# Mutating an antibody Fv against a Brochothrix DUF1033 family protein

The target, a DUF1033 family protein from Brochothrix: MHWTVIETESFNEPWWFFEDWREDIISERQLATESLALTAYQSAFERLATTYPYHQVKEQQAAFWCEEEKSFCEECDDDLQVFHGLLLLKDGKSS

The starting Fv: VH: EVKLQESGAELVKPGASVKLSCKASGYTFTKGVMDWVKQRPGQGLEWIGNINPDNGFTNYNEKFKNKATLTVDTSSSTAYMQLSSLTSDDSAVYYCARAPDDDVEEPTQYGRFWGQGTSVTVSS VL: DIVMTQSQKFMSTSVGDRVSITCKASQNVYDLLSWYQQKPGKSPKPLIYWASRRNTGVPDRFTGSRSGTDFTLTISNVQSEDLADYFCEQVLSGPRTFGAGTKLELK

Co-folded model of the target and the binder:
Amino acid sequence: MHWTVIETESFNEPWWFFEDWREDIISERQLATESLALTAYQSAFERLATTYPYHQVKEQQAAFWCEEEKSFCEECDDDLQVFHGLLLLKDGKSS
Amino acid sequence: EVKLQESGAELVKPGASVKLSCKASGYTFTKGVMDWVKQRPGQGLEWIGNINPDNGFTNYNEKFKNKATLTVDTSSSTAYMQLSSLTSDDSAVYYCARAPDDDVEEPTQYGRFWGQGTSVTVSS
Amino acid sequence: DIVMTQSQKFMSTSVGDRVSITCKASQNVYDLLSWYQQKPGKSPKPLIYWASRRNTGVPDRFTGSRSGTDFTLTISNVQSEDLADYFCEQVLSGPRTFGAGTKLELK
């Protein structure tokens, strides 16, 4: 049984799980126990909340952003909001 | 073993400033966000704000943004809080507390680590 | 700001009793709630994280639970060393906020 704490950078919040969402992963940690995973998640949560003025939470998933951080999306021909995502997964699944 | 050693008690005059310190040991200082918390006698706890030692970013409770200034010195693994324009309402115990750190293979605890507190007394 | 309400400032008990200390959040904080124990002259001691998980070394007579925005710390078989102040803290959003505390006293 594996617990995974994942950070993403994406034009979408992490909870959408669009087909290619794993391409947005910038950090992935496997933790052996729930206690270690919850601690790692909370440590990352607090770091991101200190860094970014806005966040939204959906159960064991969070998105953090600042309005000034946008990146050019060629498909959209526009600058889109960048979201920093945080996920806690159990055996590769959100809860 | 994680330790947060706070500076000693302060007796200060109204209108002065004071700078409190919190020296960290037993972990990689830049990996844990540091919180500061105020507790007046017989009252609950108030979160002042925090600082990420890795990049110096701060987040303040709006109530304290013109009262407290948070800094770090990574070379000494020390966090600081300066309190300005002191009044009797600033008389309190001030704690530093570190966010849980996931770098430890066998953590001694999963919750936040707290310093012993620094008493500040503002008297005329 | 998220307000954490502990409606009971004091609770009287006897050794061996079962007591429940409550904390109500003004909005949904999910499981991002911690409980602390504090004795006079000491810093807060973490008891519960993630609403229901005991910290290392916390006896299993301490249990935390959540129902929506209502959180409960239950102490079964109260011991004399359990006489202290108990605080909740929400860790969802800044400013992080604490309940005003509940002091557990002997009858």

The site centres on a helical stretch of the target from E34 to T51, flanked by R29 and a strand and loop from H55 to Q61. The heavy chain meets target R29, T39, T50 and T51, while the light chain covers target L38, Y41, F45 and V57. Both chains reach target E46.

Below, antibody residues are labelled heavy or light and numbered sequentially along each chain; unlabelled residues belong to the target. The parent is the best design so far. All structures and binding outcomes are computational estimates, and none has been measured.

## Heavy N52F

Heavy N52, in CDR-H2, only grazes target R47, T50 and T51. With phenylalanine here, computed binding drops sharply, and no reliable complex emerges. The ring may be too large for the space beside the helix.

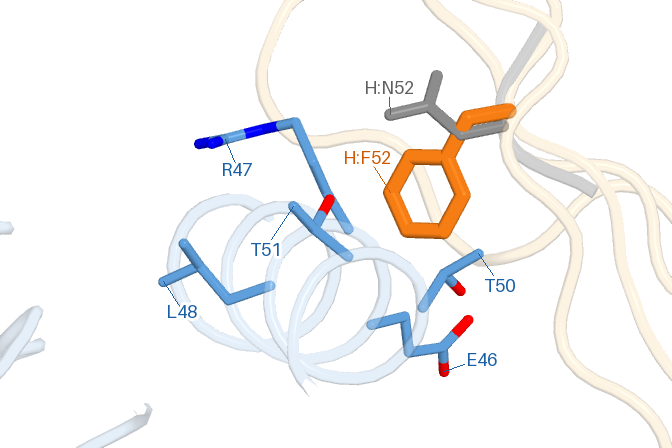
Heavy N52F laid onto the parent's pose, with the old side chain gray, the new one orange and target residues, including R47, T50 and T51, blue. Here and below, any dashes link polar atoms that lie close in one sampled model; only those that persist from model to model count as bonds in the text.

## Heavy F57W, P100Y and R112G

In the parent, heavy F57 rests against T51, heavy P100 lies on T39, and heavy R112 forms a salt bridge with E46. Replacing all three is predicted to be very damaging. The Fv cannot be placed with confidence, and either added bulk or the missing charge could be responsible.

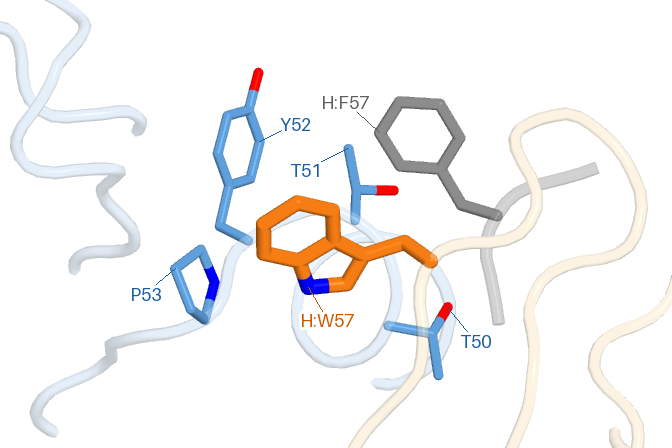
Heavy F57W with target T50, T51, Y52 and P53.

## Heavy I51N

Heavy I51 makes only glancing contact with T50. The asparagine design scores below the parent. The new residue remains marginal, but its neighbours rearrange: heavy N50 loses its hydrogen bond and packing with T50, heavy N52 and F57 move against T50, and heavy N55 bonds to T51. The isoleucine probably helps hold CDR-H2 in shape.

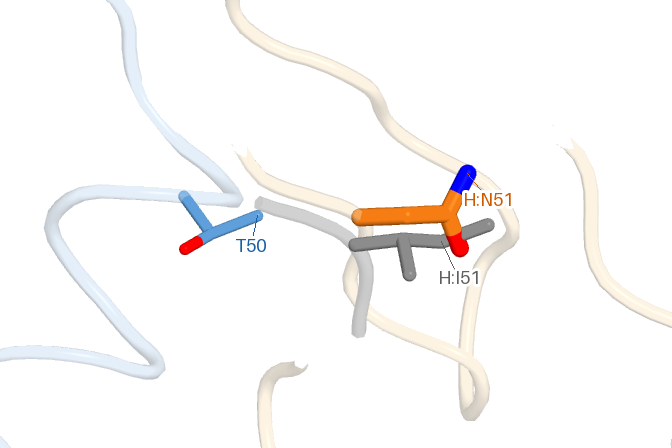
Heavy I51N beside target T50.

## Heavy N52K, Y110W and R112S

These mutations alter heavy N52 at the edge of the contact, heavy Y110 against S35, and heavy R112, a partner of E46. The design is predicted to bind far more weakly. With no trustworthy pose, the causes cannot be separated, though heavy R112 is again among the residues removed.

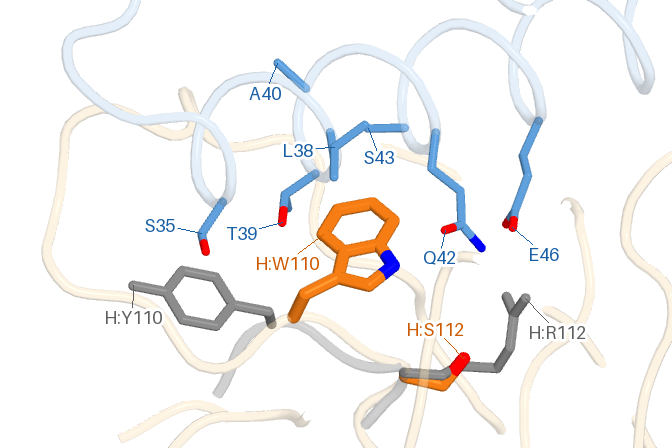
Heavy Y110W and R112S laid onto the parent's pose, with target S35, T39, Q42 and E46.

## Heavy F57L

Leucine replaces the ring of heavy F57, which leans on T51. Computed binding is essentially unchanged, and the parent stays. Heavy L57 still covers T51, so this contact apparently needs no aromatic ring. Elsewhere, heavy N50 loses packing with T50 and light R96 gains some with E46.

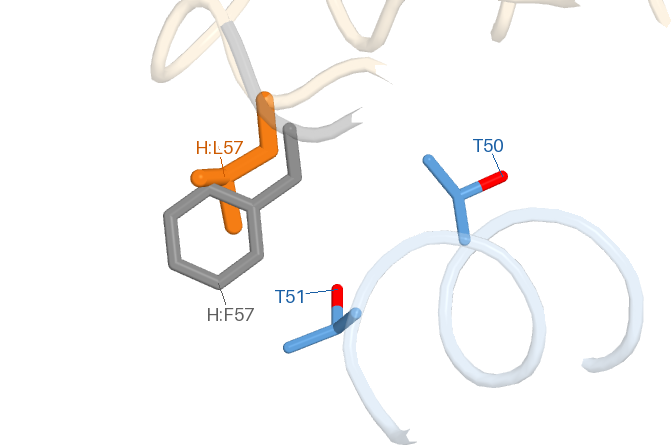
Heavy F57L next to target T50 and T51.

## Heavy R112G

Here the only mutation is at heavy R112, the CDR-H3 arginine paired with E46. Glycine is expected to hurt badly, and no dependable binding mode is found. Losing the salt bridge is the likely cause, especially with acidic heavy D35 close to E46, although glycine could also loosen the loop. This loss alone could account for both earlier triple mutants.

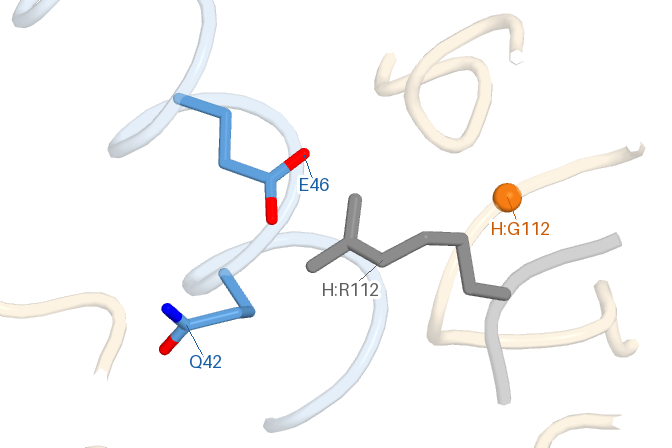
Heavy R112G with target Q42 and E46.

## Heavy N52Q

Glutamine keeps the amide of heavy N52, which skims R47, T50 and T51, and adds a methylene. Computed binding goes down, even though heavy Q52 now presses against R47 and T50. Together with the phenylalanine result, this suggests that the position suits a short side chain.

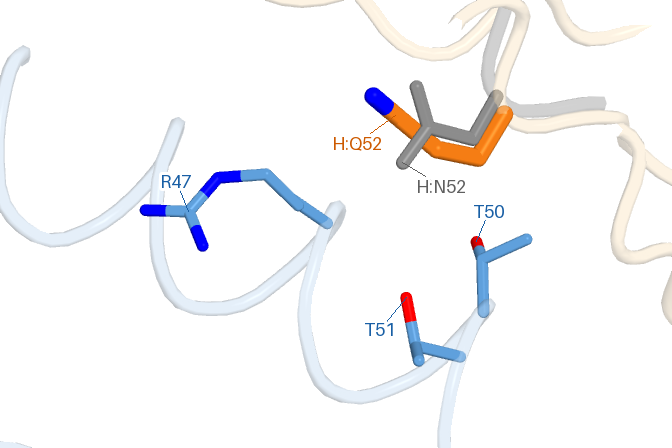
Heavy N52Q facing target R47, T50 and T51.

## Light Y30L

Light Y30, in CDR-L1, hydrogen bonds to the backbone of V57 and lies across V57 and E59. Leucine scores far below the parent. It keeps only the V57 packing, probably because it has neither a hydrogen bond donor nor a broad, flat face.

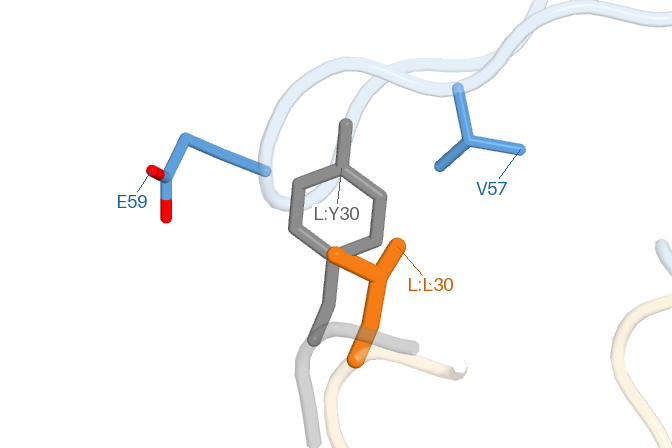
Light Y30L with target V57 and E59.

## Light Y30W

The same tyrosine, with its V57 backbone bond and its contacts with V57 and E59, now becomes tryptophan. This is predicted to be advantageous, and the design becomes the parent. Light W30 keeps those interactions and adds K58, while light L32 gains contact with V57. The indole can still donate a hydrogen bond and seems to cover the strand more fully.

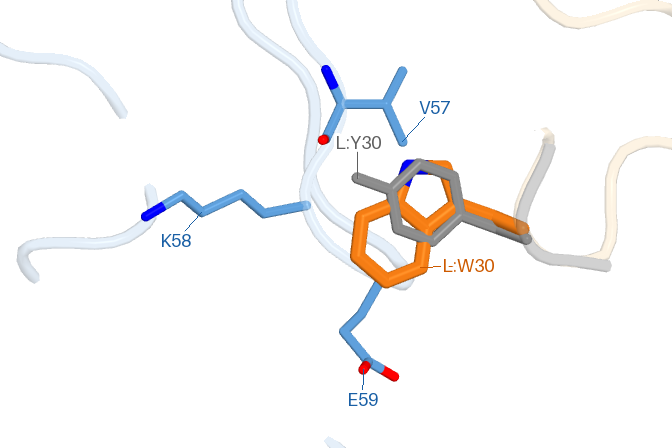
Light Y30W along target V57, K58 and E59.

## Light V29I, W30Y and R96L

Light V29 has no lasting target contact, light W30 spans V57 to E59, and light R96 pairs with E46. Computed binding falls steeply when all three change. The light chain's salt bridge and the K58 contact disappear, along with some packing at T39, S43 and V57, and light I29 stays off the target. The lost charge is a plausible cause, but it is not isolated.

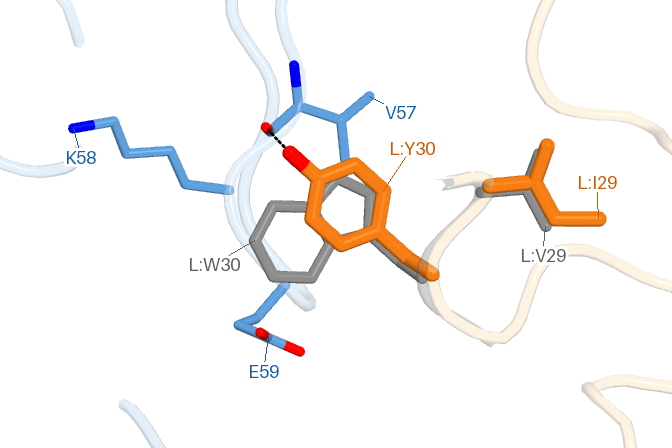
Light W30Y and V29I with target V57, K58 and E59.

## Light L32Y

Light L32 sits against F45 and V57. With tyrosine there, the Fv is predicted to bind more tightly, and the mutation is carried forward. Light Y32 retains both contacts, adds packing with Y41, and hydrogen bonds to Y41 and the E59 backbone. A ring tipped with a hydroxyl appears well matched to this hydrophobic patch with polar edges.

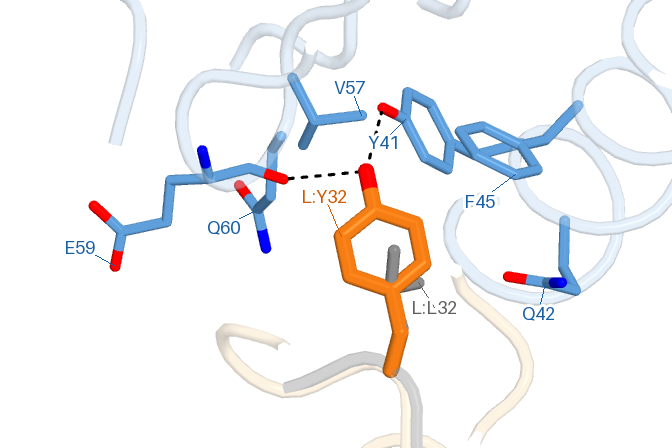
Light L32Y among target Y41, F45, V57 and E59.

## Light W30Y

Light W30, covering V57, K58 and E59, returns to tyrosine, this time beside light Y32. The swap is predicted to be tolerated, with no clear change, so the parent keeps tryptophan. Tyrosine gives up K58 but preserves the backbone bond. The extra coverage may matter less once light Y32 grips the same region.

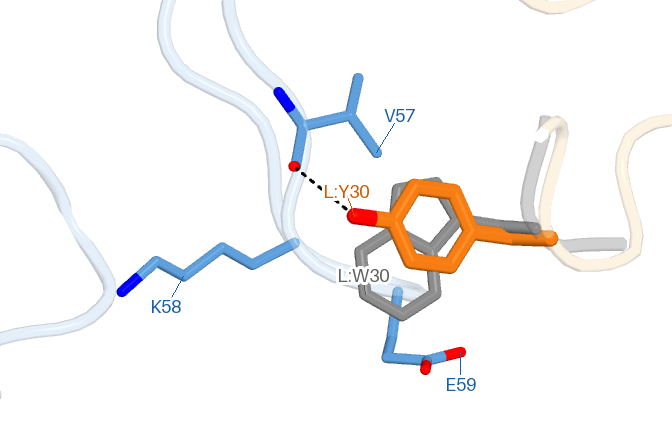
Light W30Y beside target V57, K58 and E59.

## Heavy P100Y

Heavy P100 touches T39 and, in this parent, makes a backbone hydrogen bond to S43. Tyrosine is expected to hurt. Despite its size it hardly meets T39, and the S43 bond is gone. Heavy D102 also leaves A40 and cedes its R29 salt bridge to heavy D101, suggesting that proline helps set the shape of CDR-H3.

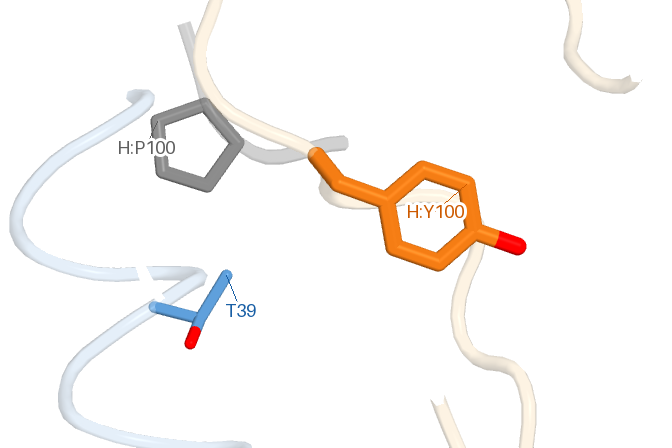
Heavy P100Y near target T39.

## Heavy F57K and D101S with light L92V

Heavy F57 contacts T51, heavy D101 brushes T39, and light L92 touches V57 while its backbone bonds to H55. Computed binding goes up, and all three mutations enter the parent.

Their own contacts change little, with heavy S101 also brushing S43. Heavy Y110 shifts from S35 to L36 and T39, and light R53 settles against E34. Meanwhile, heavy P107 leaves L36 and heavy D102 loses its backbone bond to R29. These exchanges do not clearly explain the gain, and no single mutation can be credited.

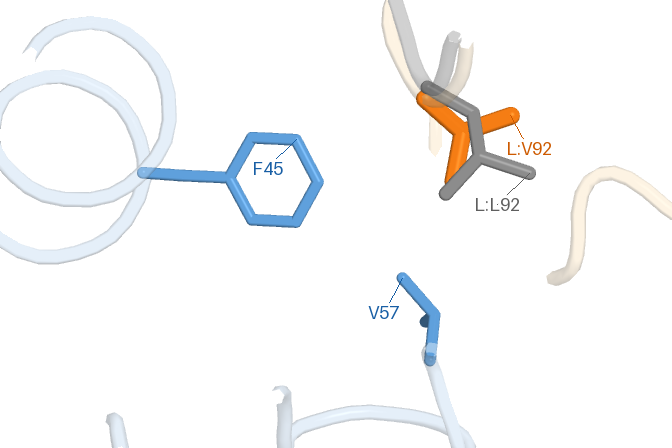
Light L92V with target F45 and V57.

## Heavy N55H with light Y49H and R96G

Heavy N55 scarcely reaches T51, framework residue light Y49 rests on L38, and light R96 bridges to E46. The combination scores far below the parent. Heavy H55 gains T50 packing and a bond to T51, but heavy N50 lets go of T50. Light H49 only skims S35 and L38, light G96 offers no salt bridge, and light V91 loses its backbone bond to Q42. Removing a partner of E46 is again a suspect, among others.

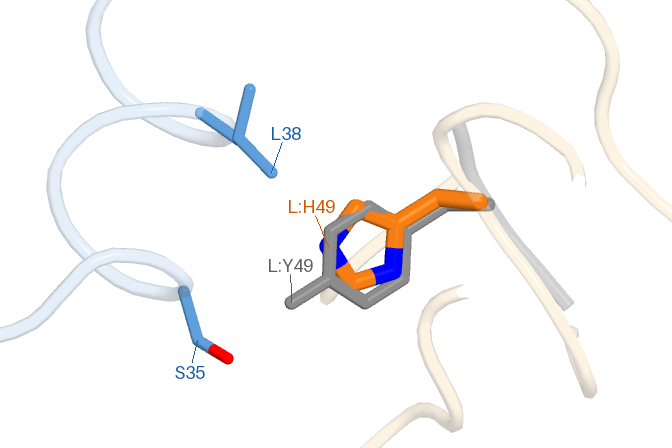
Light Y49H near target S35 and L38.

## Heavy T58G

Heavy T58 has only a faint contact with T50. Glycine leaves computed binding about level and is not kept. It stays peripheral, while heavy V33 and N52 take over T50 packing from heavy N50, whose hydrogen bond is lost. Heavy N59 bonds to the A49 backbone, so gains and losses may cancel.

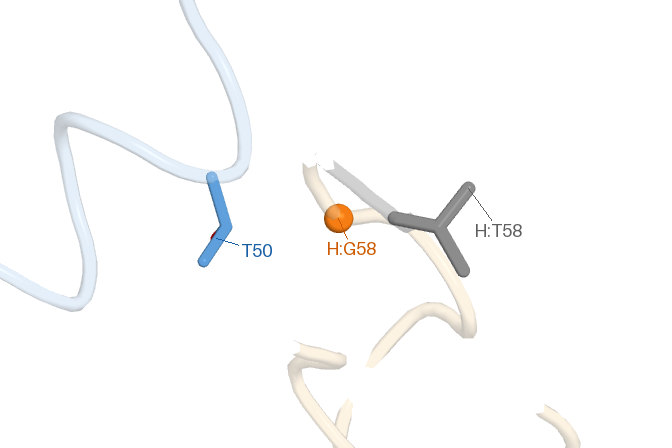
Heavy T58G beside target T50.

## Heavy S101D with light W30Y and Y32L

Three positions revert: heavy S101, loosely near T39 and S43; light W30, on V57 to E59; and light Y32, engaging Y41, F45, V57 and E59. Predicted binding is much weaker. Heavy D101 makes no stable contact, light Y30 keeps only V57 packing, and light L32 keeps only F45. Nearby light chain contacts shift too. Since light W30Y alone is tolerated, losing light Y32 is a likely contributor, perhaps amplified by the other reversions.

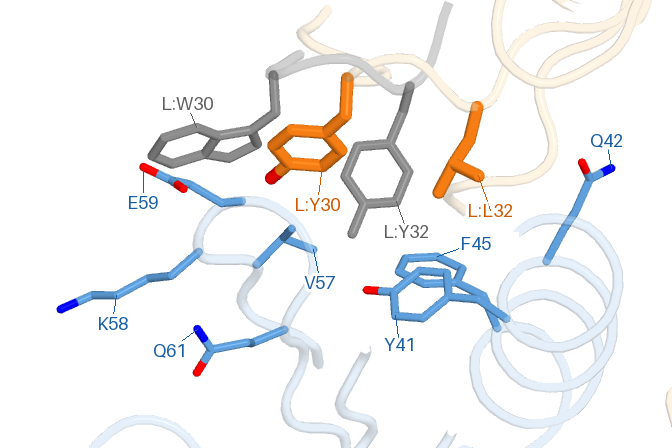
Light Y32L and W30Y with target Y41, F45, V57 and E59.

## Light W50R

Light W50, in CDR-L2, lies against L38, Y41 and Q60. Arginine is predicted to be severely damaging. Only the L38 contact survives, presumably because a flexible, charged chain cannot fill the space between helix and loop as the indole does.

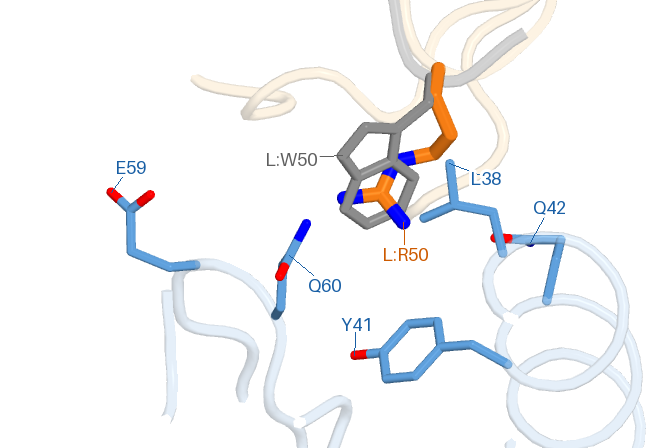
Light W50R with target L38, Y41 and Q60.

## The resulting Fv

The best design carries heavy F57K and D101S with light Y30W, L32Y and L92V. Its interface is modelled with confidence, and it is predicted to bind far more tightly than the starting Fv.

Its sequence: VH: EVKLQESGAELVKPGASVKLSCKASGYTFTKGVMDWVKQRPGQGLEWIGNINPDNGKTNYNEKFKNKATLTVDTSSSTAYMQLSSLTSDDSAVYYCARAPSDDVEEPTQYGRFWGQGTSVTVSS VL: DIVMTQSQKFMSTSVGDRVSITCKASQNVWDYLSWYQQKPGKSPKPLIYWASRRNTGVPDRFTGSRSGTDFTLTISNVQSEDLADYFCEQVVSGPRTFGAGTKLELK

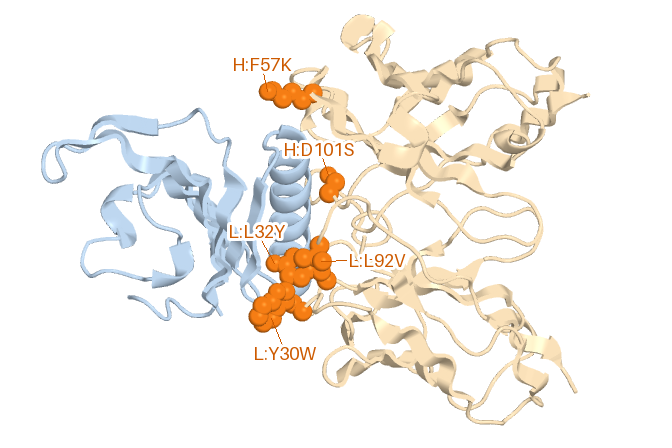
The final complex, with the target pale blue, the Fv pale orange and the mutated side chains as orange spheres.

## What this target wants from a binder

The predictions favor aromatic side chains around target Y41, F45 and V57 to Q60. Light 30 does best with a ring that can donate a hydrogen bond to the V57 backbone: tryptophan, or equally tyrosine once light Y32 is present. Tyrosine at light 32 combines packing with hydrogen bonds, and tryptophan at light 50 spans L38, Y41 and Q60.

They also favor positive charge at target E46. The case for heavy R112 rests on a single mutation, whereas the case for light R96 comes only from combined ones.

Along the helix, the models prefer isoleucine at heavy 51, a short asparagine at heavy 52 and proline at heavy 100, probably for fit and loop shape. Heavy 57 and 58 are more forgiving, and heavy K57, heavy S101 and light V92 are supported only as a set.

The predictions argue against removing either arginine, enlarging heavy 52 or 100, and giving up the rings at light 30 or 50. As heavy N52Q shows, extra contacts alone do not guarantee better computed binding.